# A nanobody against a Bacillaceae universal stress protein

A surface made of a charged helix beside a β-strand poses a mixed chemical problem: a partner must accommodate acidic and basic side chains, satisfy backbone polar groups and cover the hydrocarbon between them. The site studied here, on a universal stress protein from Bacillaceae, was of this kind, and the binder was a 112-residue nanobody.

Target sequence: MYKKILVAVDGSVQSEQALEKAIAMANLHDAHLFIAHVIDLRNFSTHAYNQQGMFTDSETKELLENHENTAVQAGLKNVQTILSTGNPRVKLSRDLLSEYNIDLLVTGSTGRNAFERMLIGSVAEACVRHAPCDVFTVKDGIVR

Starting nanobody: EVQLVESGGGLVQAGGSLRLSCVASGITISNHSTAWYRQPPGNERDWVATIRWGETYYADSVKGRFTVSRDNAKNTLYLQMNSLEPEDTATYYCWDNYNHIWGQGTLVTVSS

The two are predicted to dock like this:
């Protein structure tokens, strides 16, 4: 059913839970998994890019490499990471989905507890409203 | 300058072999996930093979015919393509998953 699955990560527990679900779904569908991080322009810093305009922040690159490792250890073969800069709402709800022909977007909630999980973050909300594909929002906690 | 440069493409008859090279400059591709993708005419870019820390992974359509390898001393990724079929006709791209950079592509045409 799904052939191209994208999961958005930012190093939070919520994004790690989303990654676990995306990996499980990619295994089930024999799908290509894309693991994406978007650098928010509001946090842009010149130390993060070299003279050729390449991103040089090793922590972000290692975050993505560690998540790639997790996916490969779980049995996936076709795993690609994406590092993008821009408005996360626009990038994740539209641009990356179109560029990579994504069939399923997997996102975590922005909430840390039950009360906050009732609130959808602006990125997750934009994905649900505007994404040109199916969206799976992973809630913090145990699903029964 | 930071780039990946593919070479070794060309015209080959079915059943033949080609070896593609991807030379990295300005970045190091050793010990990170690097891969070959291909884009057949009029189609989407498809995954071919990945090498990561000495482990190799292949798309089902090329398994047993293609071999990905890497020479860390030369900062070069290779794709040995044997028993080529017309369906292997595509532009082949080198991808570095750690630095998120594509090569320019090298065209492989397999005639029957």
């Amino acid at each position: 059913m799904y052939k191209k699955i994208l999961v958005a990560v930012d190093g939070s527990v919520q994004s790690e839970q989303a990654l676990e679900k995306a990996i499980a779904m990619a295994n089930l569908h024999d799908a290509h998994l894309f693991i994406a991080h978007v650098i928010d322009l509001r946090n842009f810093s010149t130390h993060a890019y070299n003279q050729q305009g390449m991103f040089t922040d090793s922590e972000t690159k290692e975050l993505l490499e560690n998540h790639e490792n997790t996916a490969v250890q779980a049995g996936l073969k076709n795993v690609q990471t994406i590092l993008s800069t821009g408005n996360p709402r626009v990038k994740l709800s539209r641009d990356l989905l179109s560029e990579y022909n994504i069939d399923l977007l997997v996102t975590g909630s922005t909430g840390r507890n039950a009360f906050e999980r009732m609130l959808i973050g602006s990125v997750a909300e934009a994905c649900v409203r505007h994404a040109p594909c199916d969206v799976f929002t992973v809630k913090d906690g145990i699903v029964r | 300058e930071v780039q990946l440069v593919e070479s070794g493409g060309g015209l080959v008859q079915a059943g033949g072999s080609l070896r593609l090279s991807c030379v990295a400059s300005g970045i190091t591709i050793s010990n990170h996930s690097t891969a070959w993708y291909r884009q057949p005419p009029g189609n989407e870019r498809d995954w071919v093979a990945t090498i990561r820390w000495g482990e190799t992974y292949y798309a089902d359509s090329v398994k047993g015919r293609f071999t990905v390898s890497r020479d860390n001393a030369k900062n070069t990724l290779y794709l040995q393509m044997n028993s080529l079929e017309p369906e292997d006709t595509a532009t082949y791209y080198c991808w570095d998953n750690y630095n998120h950079i594509w090569g320019q592509g090298t065209l492989v045409t397999v005639s029957s």

Residues are numbered sequentially along each chain, without an antibody numbering scheme. All structures and outcomes were computed rather than measured.

In the starting model, the nanobody's CDR3 lay against target strand residues Q80 to L83 and reached helix residues K61, E65 and E68. CDR1 and CDR2 also met the helix, while the framework approached target K4, K77 and N78. Each step altered the reference, the best design up to that point.

## Step 1: S33G+R52S

S33 in CDR1 hydrogen-bonded to target E68, and R52 in CDR2 to target N69. With both replaced, the design was far less likely to bind, by the model, and was discarded. No reliable binding geometry emerged. Glycine lacks the hydroxyl and serine lacks arginine's reach, so either substitution could have loosened the hold on the helix.

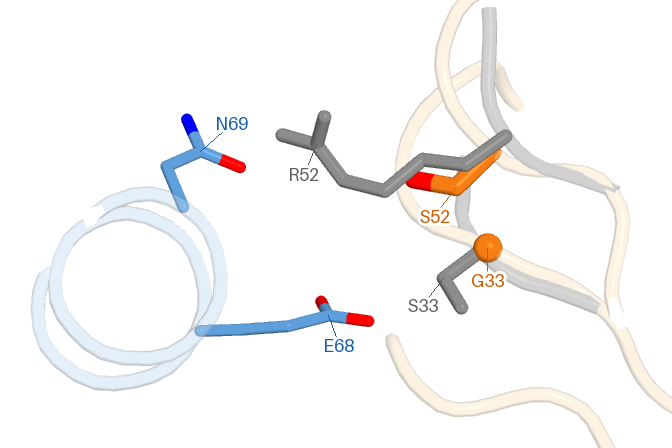
S33G+R52S superposed on the reference pose near target E68 and N69, with old side chains gray, new ones orange and target residues blue. Dashes in these pictures mark polar contacts in a single prediction; only those that persist from model to model count as bonds in the text.

## Step 2: N97S+N99K

In CDR3, N97 hydrogen-bonded to target E68 and T81, including the T81 backbone; N99 touched target M54 and hydrogen-bonded to K61. The pair was predicted to destabilize the complex severely and was dropped. The model could not place the nanobody with confidence. Serine may have been too short, or the new lysine may have repelled target K61.

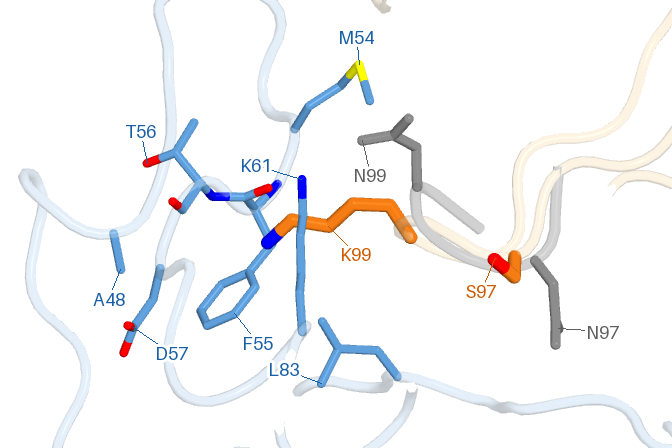
N97S+N99K overlaid on the reference pose, with target residues including M54, F55, K61 and L83.

## Step 3: W95H+H100W

Within CDR3, W95 rested on target Q80, while H100 hydrogen-bonded to target T81 and lay against T81, I82 and L83. The modelled interface improved, and this variant became the reference.

H95 only grazed Q80, and the nanobody's N97 lost some close contact with T81. W100 kept the hydrogen bonding to T81 and spread over target K61, L64 and L83. An indole offers both an NH donor and a broad nonpolar face, which plausibly suited this patch, although neither substitution was tested alone.

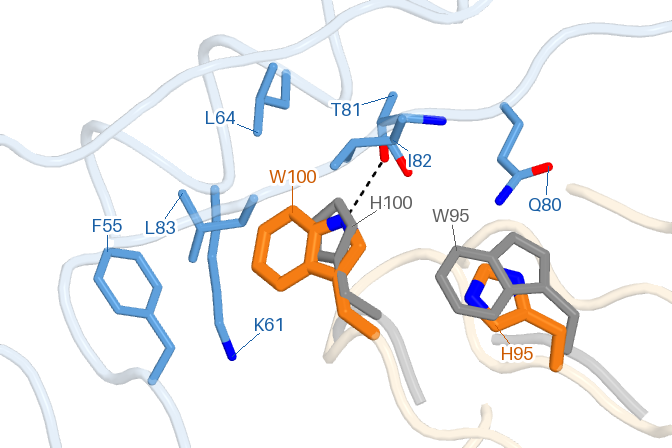
W95H+H100W among target F55, K61, L64 and Q80 to L83.

## Step 4: R52F

In the new reference, CDR2 residue R52 formed a salt bridge with target E68 and a hydrogen bond with N69. Phenylalanine alone made the design far less likely to bind, by the model, and was rejected. No dependable pose remained. The likely reason was that a phenyl ring supplies neither the charge nor the donors that these helix residues accept.

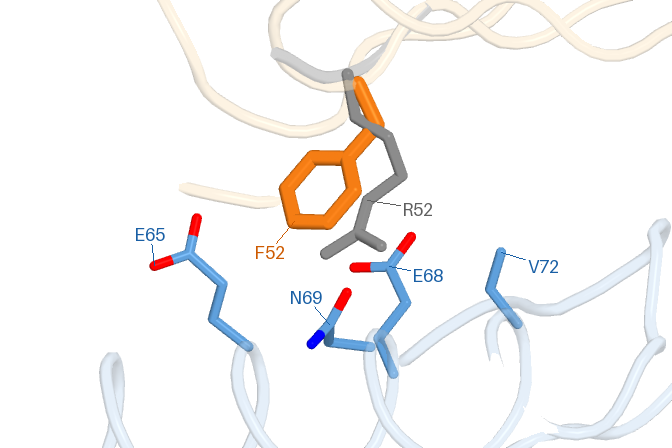
R52F superposed on the reference pose beside target E65, E68, N69 and V72.

## Step 5: S33G+W100H

These substitutions removed the S33 hydroxyl bonded to target E68 and the indole covering target K61, L64 and L83. The modelled interface deteriorated sharply, so the reference stood.

G33 made no persistent contact. H100 still bonded to T81 and touched I82 and L83, but no longer reached K61 or L64. The nanobody also lost the contacts of V2 and I27 with target M54, and the N97 bond to the T81 backbone. The lost hydroxyl and the smaller ring may both have contributed.

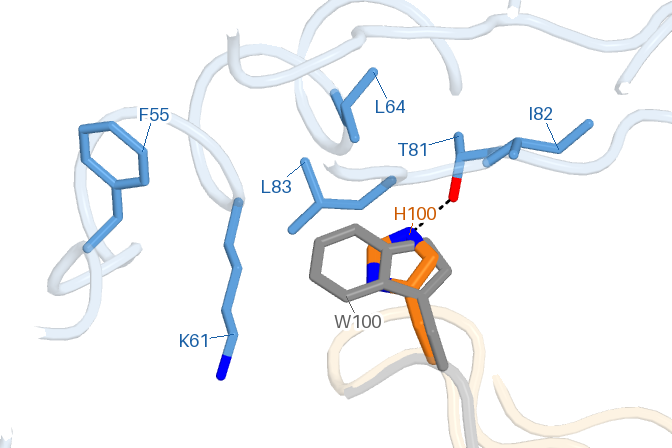
W100H with target F55, K61, L64 and T81 to L83.

## Step 6: Y57H

Y57 in CDR2 leaned on target V72. Histidine left the modelled interface essentially unchanged and was not retained. Its ring touched target K77 instead, suggesting that one modest contact had replaced another.

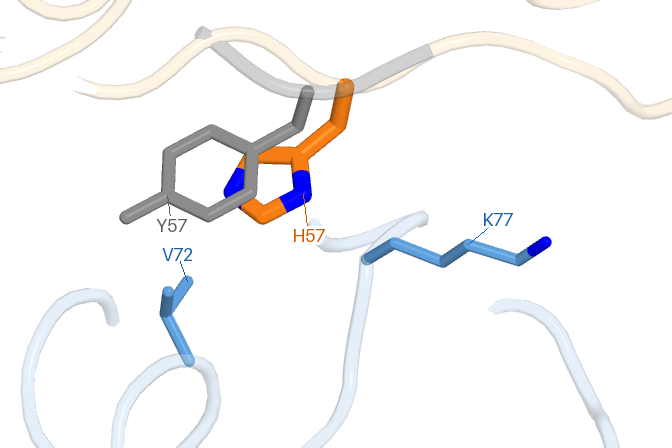
Y57H near target V72 and K77.

## Step 7: N99F

N99 in CDR3 touched target M54 and hydrogen-bonded to K61. Phenylalanine was expected to hurt considerably and was not kept.

F99 lay against both residues but could not accept the hydrogen bond. Nearby, the nanobody's Y98 lost contact with target E65, while N97 settled against T81. Nonpolar contact apparently did not compensate for the missing polar partner of K61 and the disturbance of the loop.

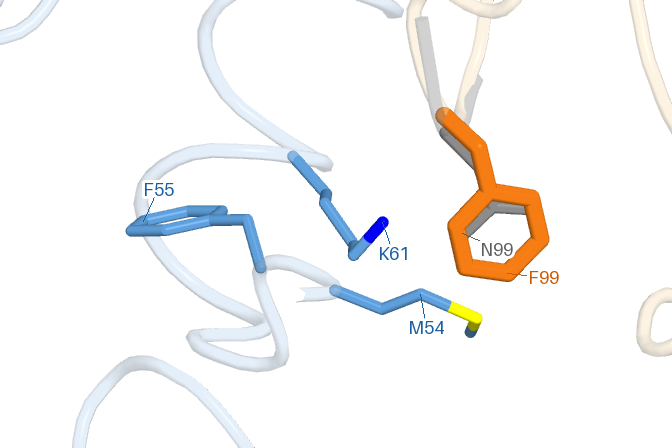
N99F beside target M54, F55 and K61.

## Step 8: H95Y

H95 in CDR3 made only marginal contact with target Q80. Tyrosine was predicted to stabilize the complex, and the variant became the reference.

Y95 rested on Q80 and hydrogen-bonded to the target T81 backbone. The nanobody's Y98 gained a backbone hydrogen bond to target K61, and W100 closed onto T81, although hydrogen bonds from E44 to target N101 and from N97 to target E68 disappeared. Tyrosine probably fitted because its ring covered the glutamine while its hydroxyl reached the strand backbone.

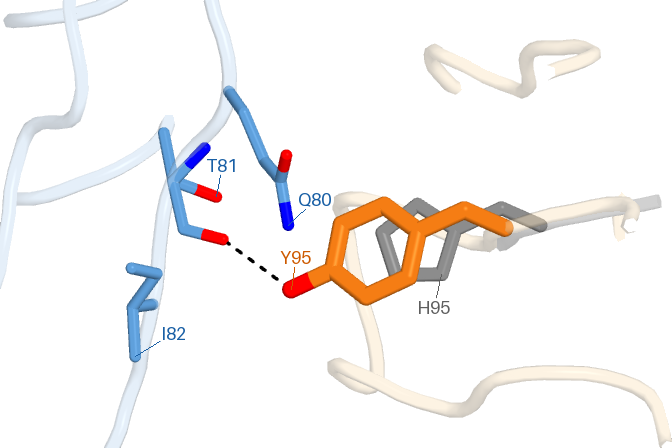
H95Y against target Q80, T81 and I82.

## Step 9: Y58L

Y58 in CDR2 scarcely brushed target K77. By the model, leucine made no appreciable difference, and tyrosine stayed. L58 was equally peripheral. Framework D60 lost its salt bridge to target K77, and framework K63 approached that like charge, yet neither shift carried an evident net cost.

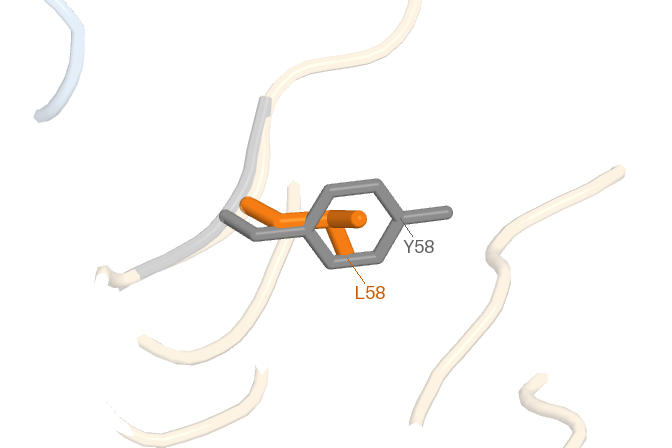
Y58L, with no target residue close enough to be drawn.

## Step 10: R52H+Y98E

R52 engaged target E68, N69 and V72. Y98 in CDR3 lay across target K61 and E65, with its backbone bonded to K61. The modelled interface deteriorated greatly, and the pair was abandoned. The nanobody's placement became uncertain. Histidine, short and mostly neutral, probably could not replace arginine, and glutamate may have repelled E65.

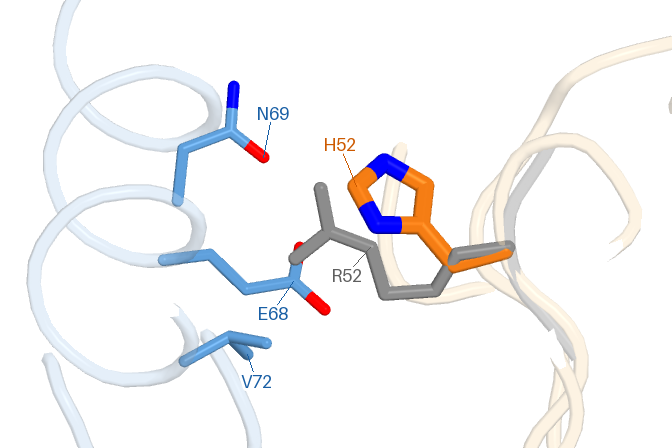
R52H overlaid on the reference pose near target E68, N69 and V72.

## Step 11: R52W+N97A

This step replaced R52, the salt-bridge partner of target E68, and N97, which bonded to target T81 through both side chain and backbone. The combination was predicted to destabilize the complex strongly and was rejected. No credible arrangement was found. Tryptophan lacks the charge and alanine the amide, so helix and strand contacts may have weakened together.

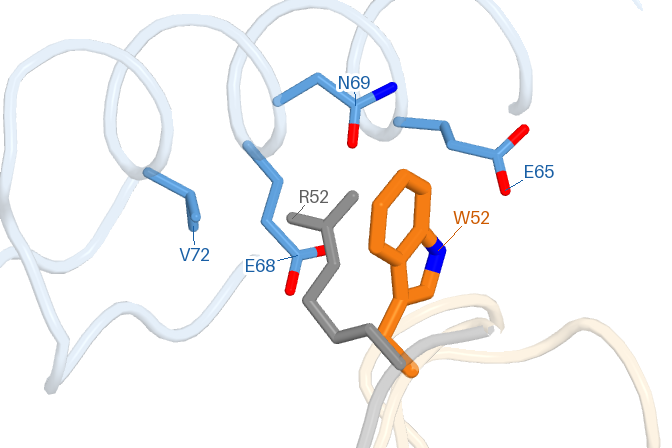
R52W superposed on the reference pose with target E65, E68, N69 and V72.

## Step 12: R52Y+Y98N

R52 and Y98 met the target helix at E68 to V72 and at K61 and E65, respectively. Their replacement left the design much less likely to bind, by the model, and the reference was kept. The docking was unresolved. Tyrosine can hydrogen-bond but cannot form the salt bridge, which may have sufficed to explain the result; the effect of the smaller N98 could not be separated.

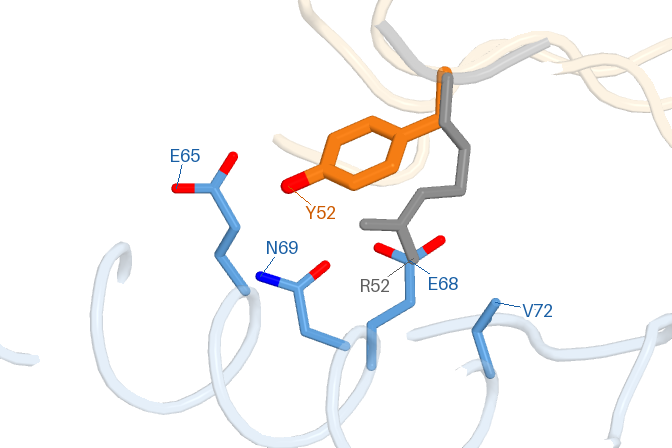
R52Y laid onto the reference pose beside target E65, E68, N69 and V72.

## Step 13: R52V+Y58E

Both substitutions fell in CDR2, where R52 bonded to target E68 and N69 and Y58 skimmed target K77. They were expected to hurt badly and were discarded. The model found no trustworthy pose. Given step 4, losing arginine was the likelier cause, though glutamate at 58 was never tested alone.

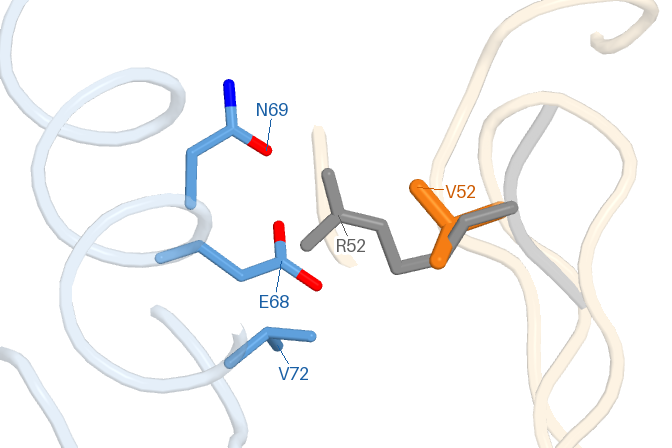
R52V overlaid on the reference pose with target E68, N69 and V72.

## Step 14: N97T+Y98E

These CDR3 neighbors linked the target's strand and helix, N97 at T81 and Y98 at K61 and E65. The modelled interface deteriorated severely, and neither substitution was kept. Even with R52 intact, no well-defined complex resulted. Branched threonine may have upset the bonding to the strand, or glutamate may have been unwelcome beside E65.

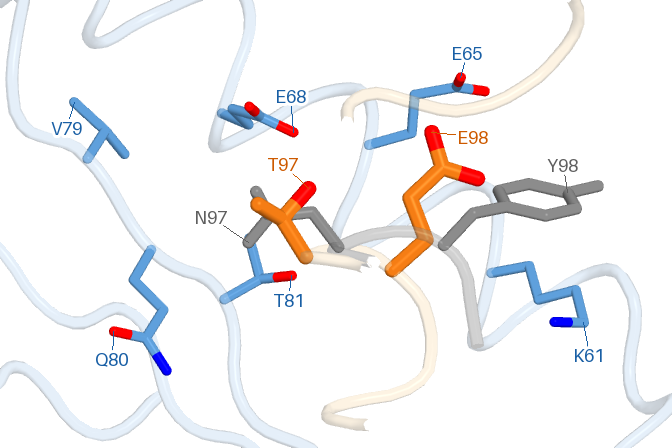
N97T+Y98E superposed on the reference pose near target K61, E65, E68 and V79 to T81.

## Step 15: R52G+Y98R

Here the arginine paired with target E68 was removed, and another replaced the tyrosine covering target K61 and E65. The variant was far less likely to bind, by the model, and was set aside.

The nanobody shifted, G52 made no lasting contact, and framework D60 lost its salt bridge to target K77. R98 paired with E65 but also lay against the positive K61. This mixed electrostatic setting apparently could not make up for the loss at 52.

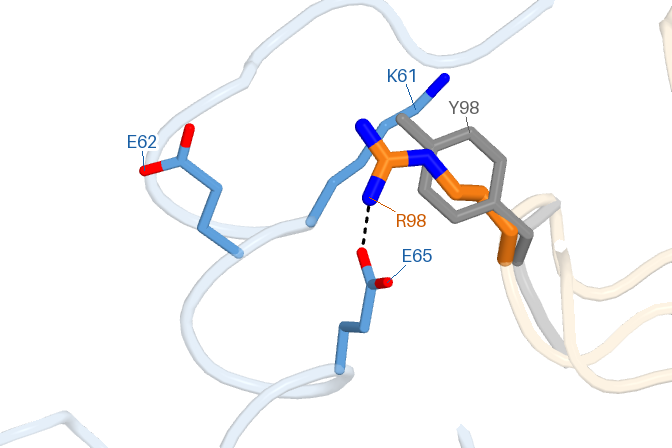
Y98R with target K61, E62 and E65.

## Step 16: Y95A

Y95 covered target Q80 and bonded to the T81 backbone. Alanine was predicted to destabilize the complex greatly, so tyrosine remained. No convincing pose survived. Since histidine had been tolerated with little target contact, a ring here may also have supported the shape of CDR3.

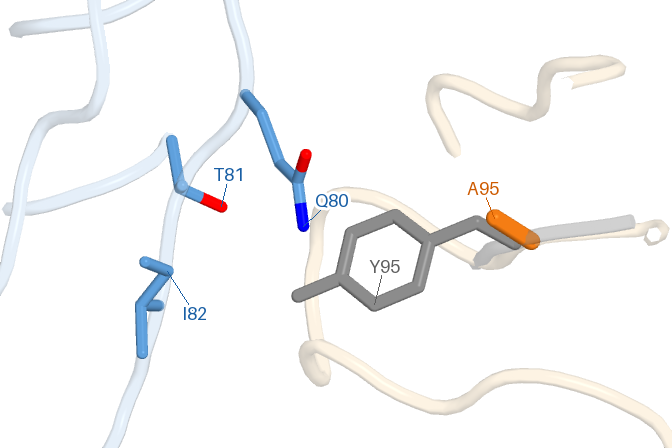
Y95A overlaid on the reference pose beside target Q80, T81 and I82.

## Step 17: Y58M

Y58 lay at the fringe of the interface, just reaching target K77. Methionine was predicted to be about neutral and was not adopted. It touched K77 just as faintly, consistent with a position that contributed little.

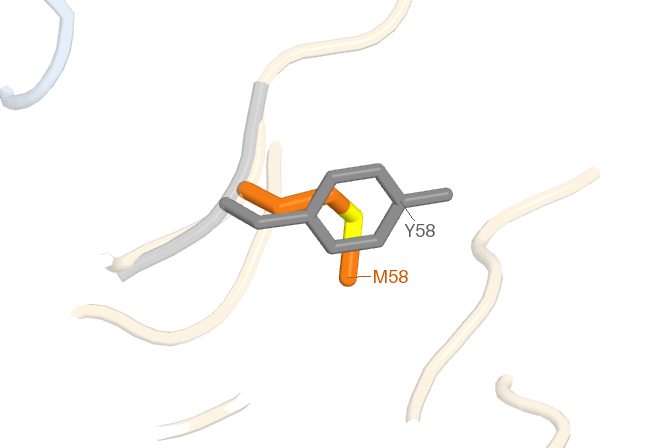
Y58M, with no target residue near enough to be shown.

## What the target favored

The best design was the reference from step 8, which differed from the start by W95Y+H100W. Its interface was modelled with confidence, and it was predicted to be far more likely to bind than the starting nanobody.

Final nanobody: EVQLVESGGGLVQAGGSLRLSCVASGITISNHSTAWYRQPPGNERDWVATIRWGETYYADSVKGRFTVSRDNAKNTLYLQMNSLEPEDTATYYCYDNYNWIWGQGTLVTVSS

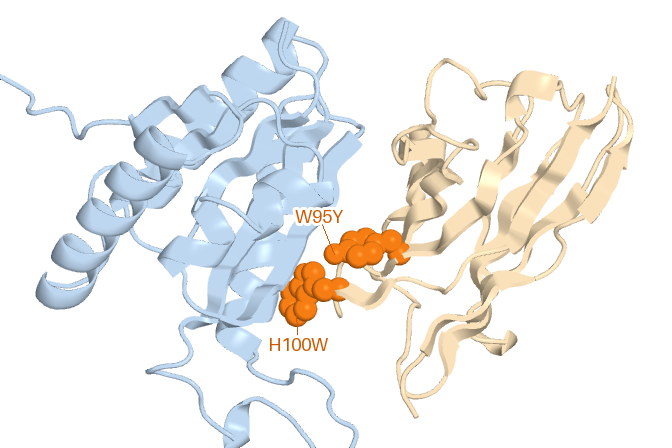
The final complex, with the target pale blue, the nanobody pale orange and side chains differing from the start as orange spheres.

On the target helix, the predictions favored a long, positive hydrogen-bond donor at nanobody position 52, facing E68 and N69; every variant lacking this arginine fared much worse. They also favored a small polar acceptor at 99, where asparagine met target K61.

Along the target strand, they favored rings that also hydrogen-bond. Tyrosine at 95 covered Q80 and reached the T81 backbone. Tryptophan at 100, though never tested alone, bonded to T81 and in the final model lay against F55, K61, L64, I82 and L83.

The nanobody's S33, N97 and Y98 seemed worth preserving, for a hydroxyl at target E68, an amide at T81 and a ring across K61 and E65, but they were changed only in pairs. Positions 57 and 58 tolerated the single substitutions tried, without gain. The predictions argued against removing the charge at 52, truncating the ring at 95, or trading the polar group at 99 for nonpolar bulk.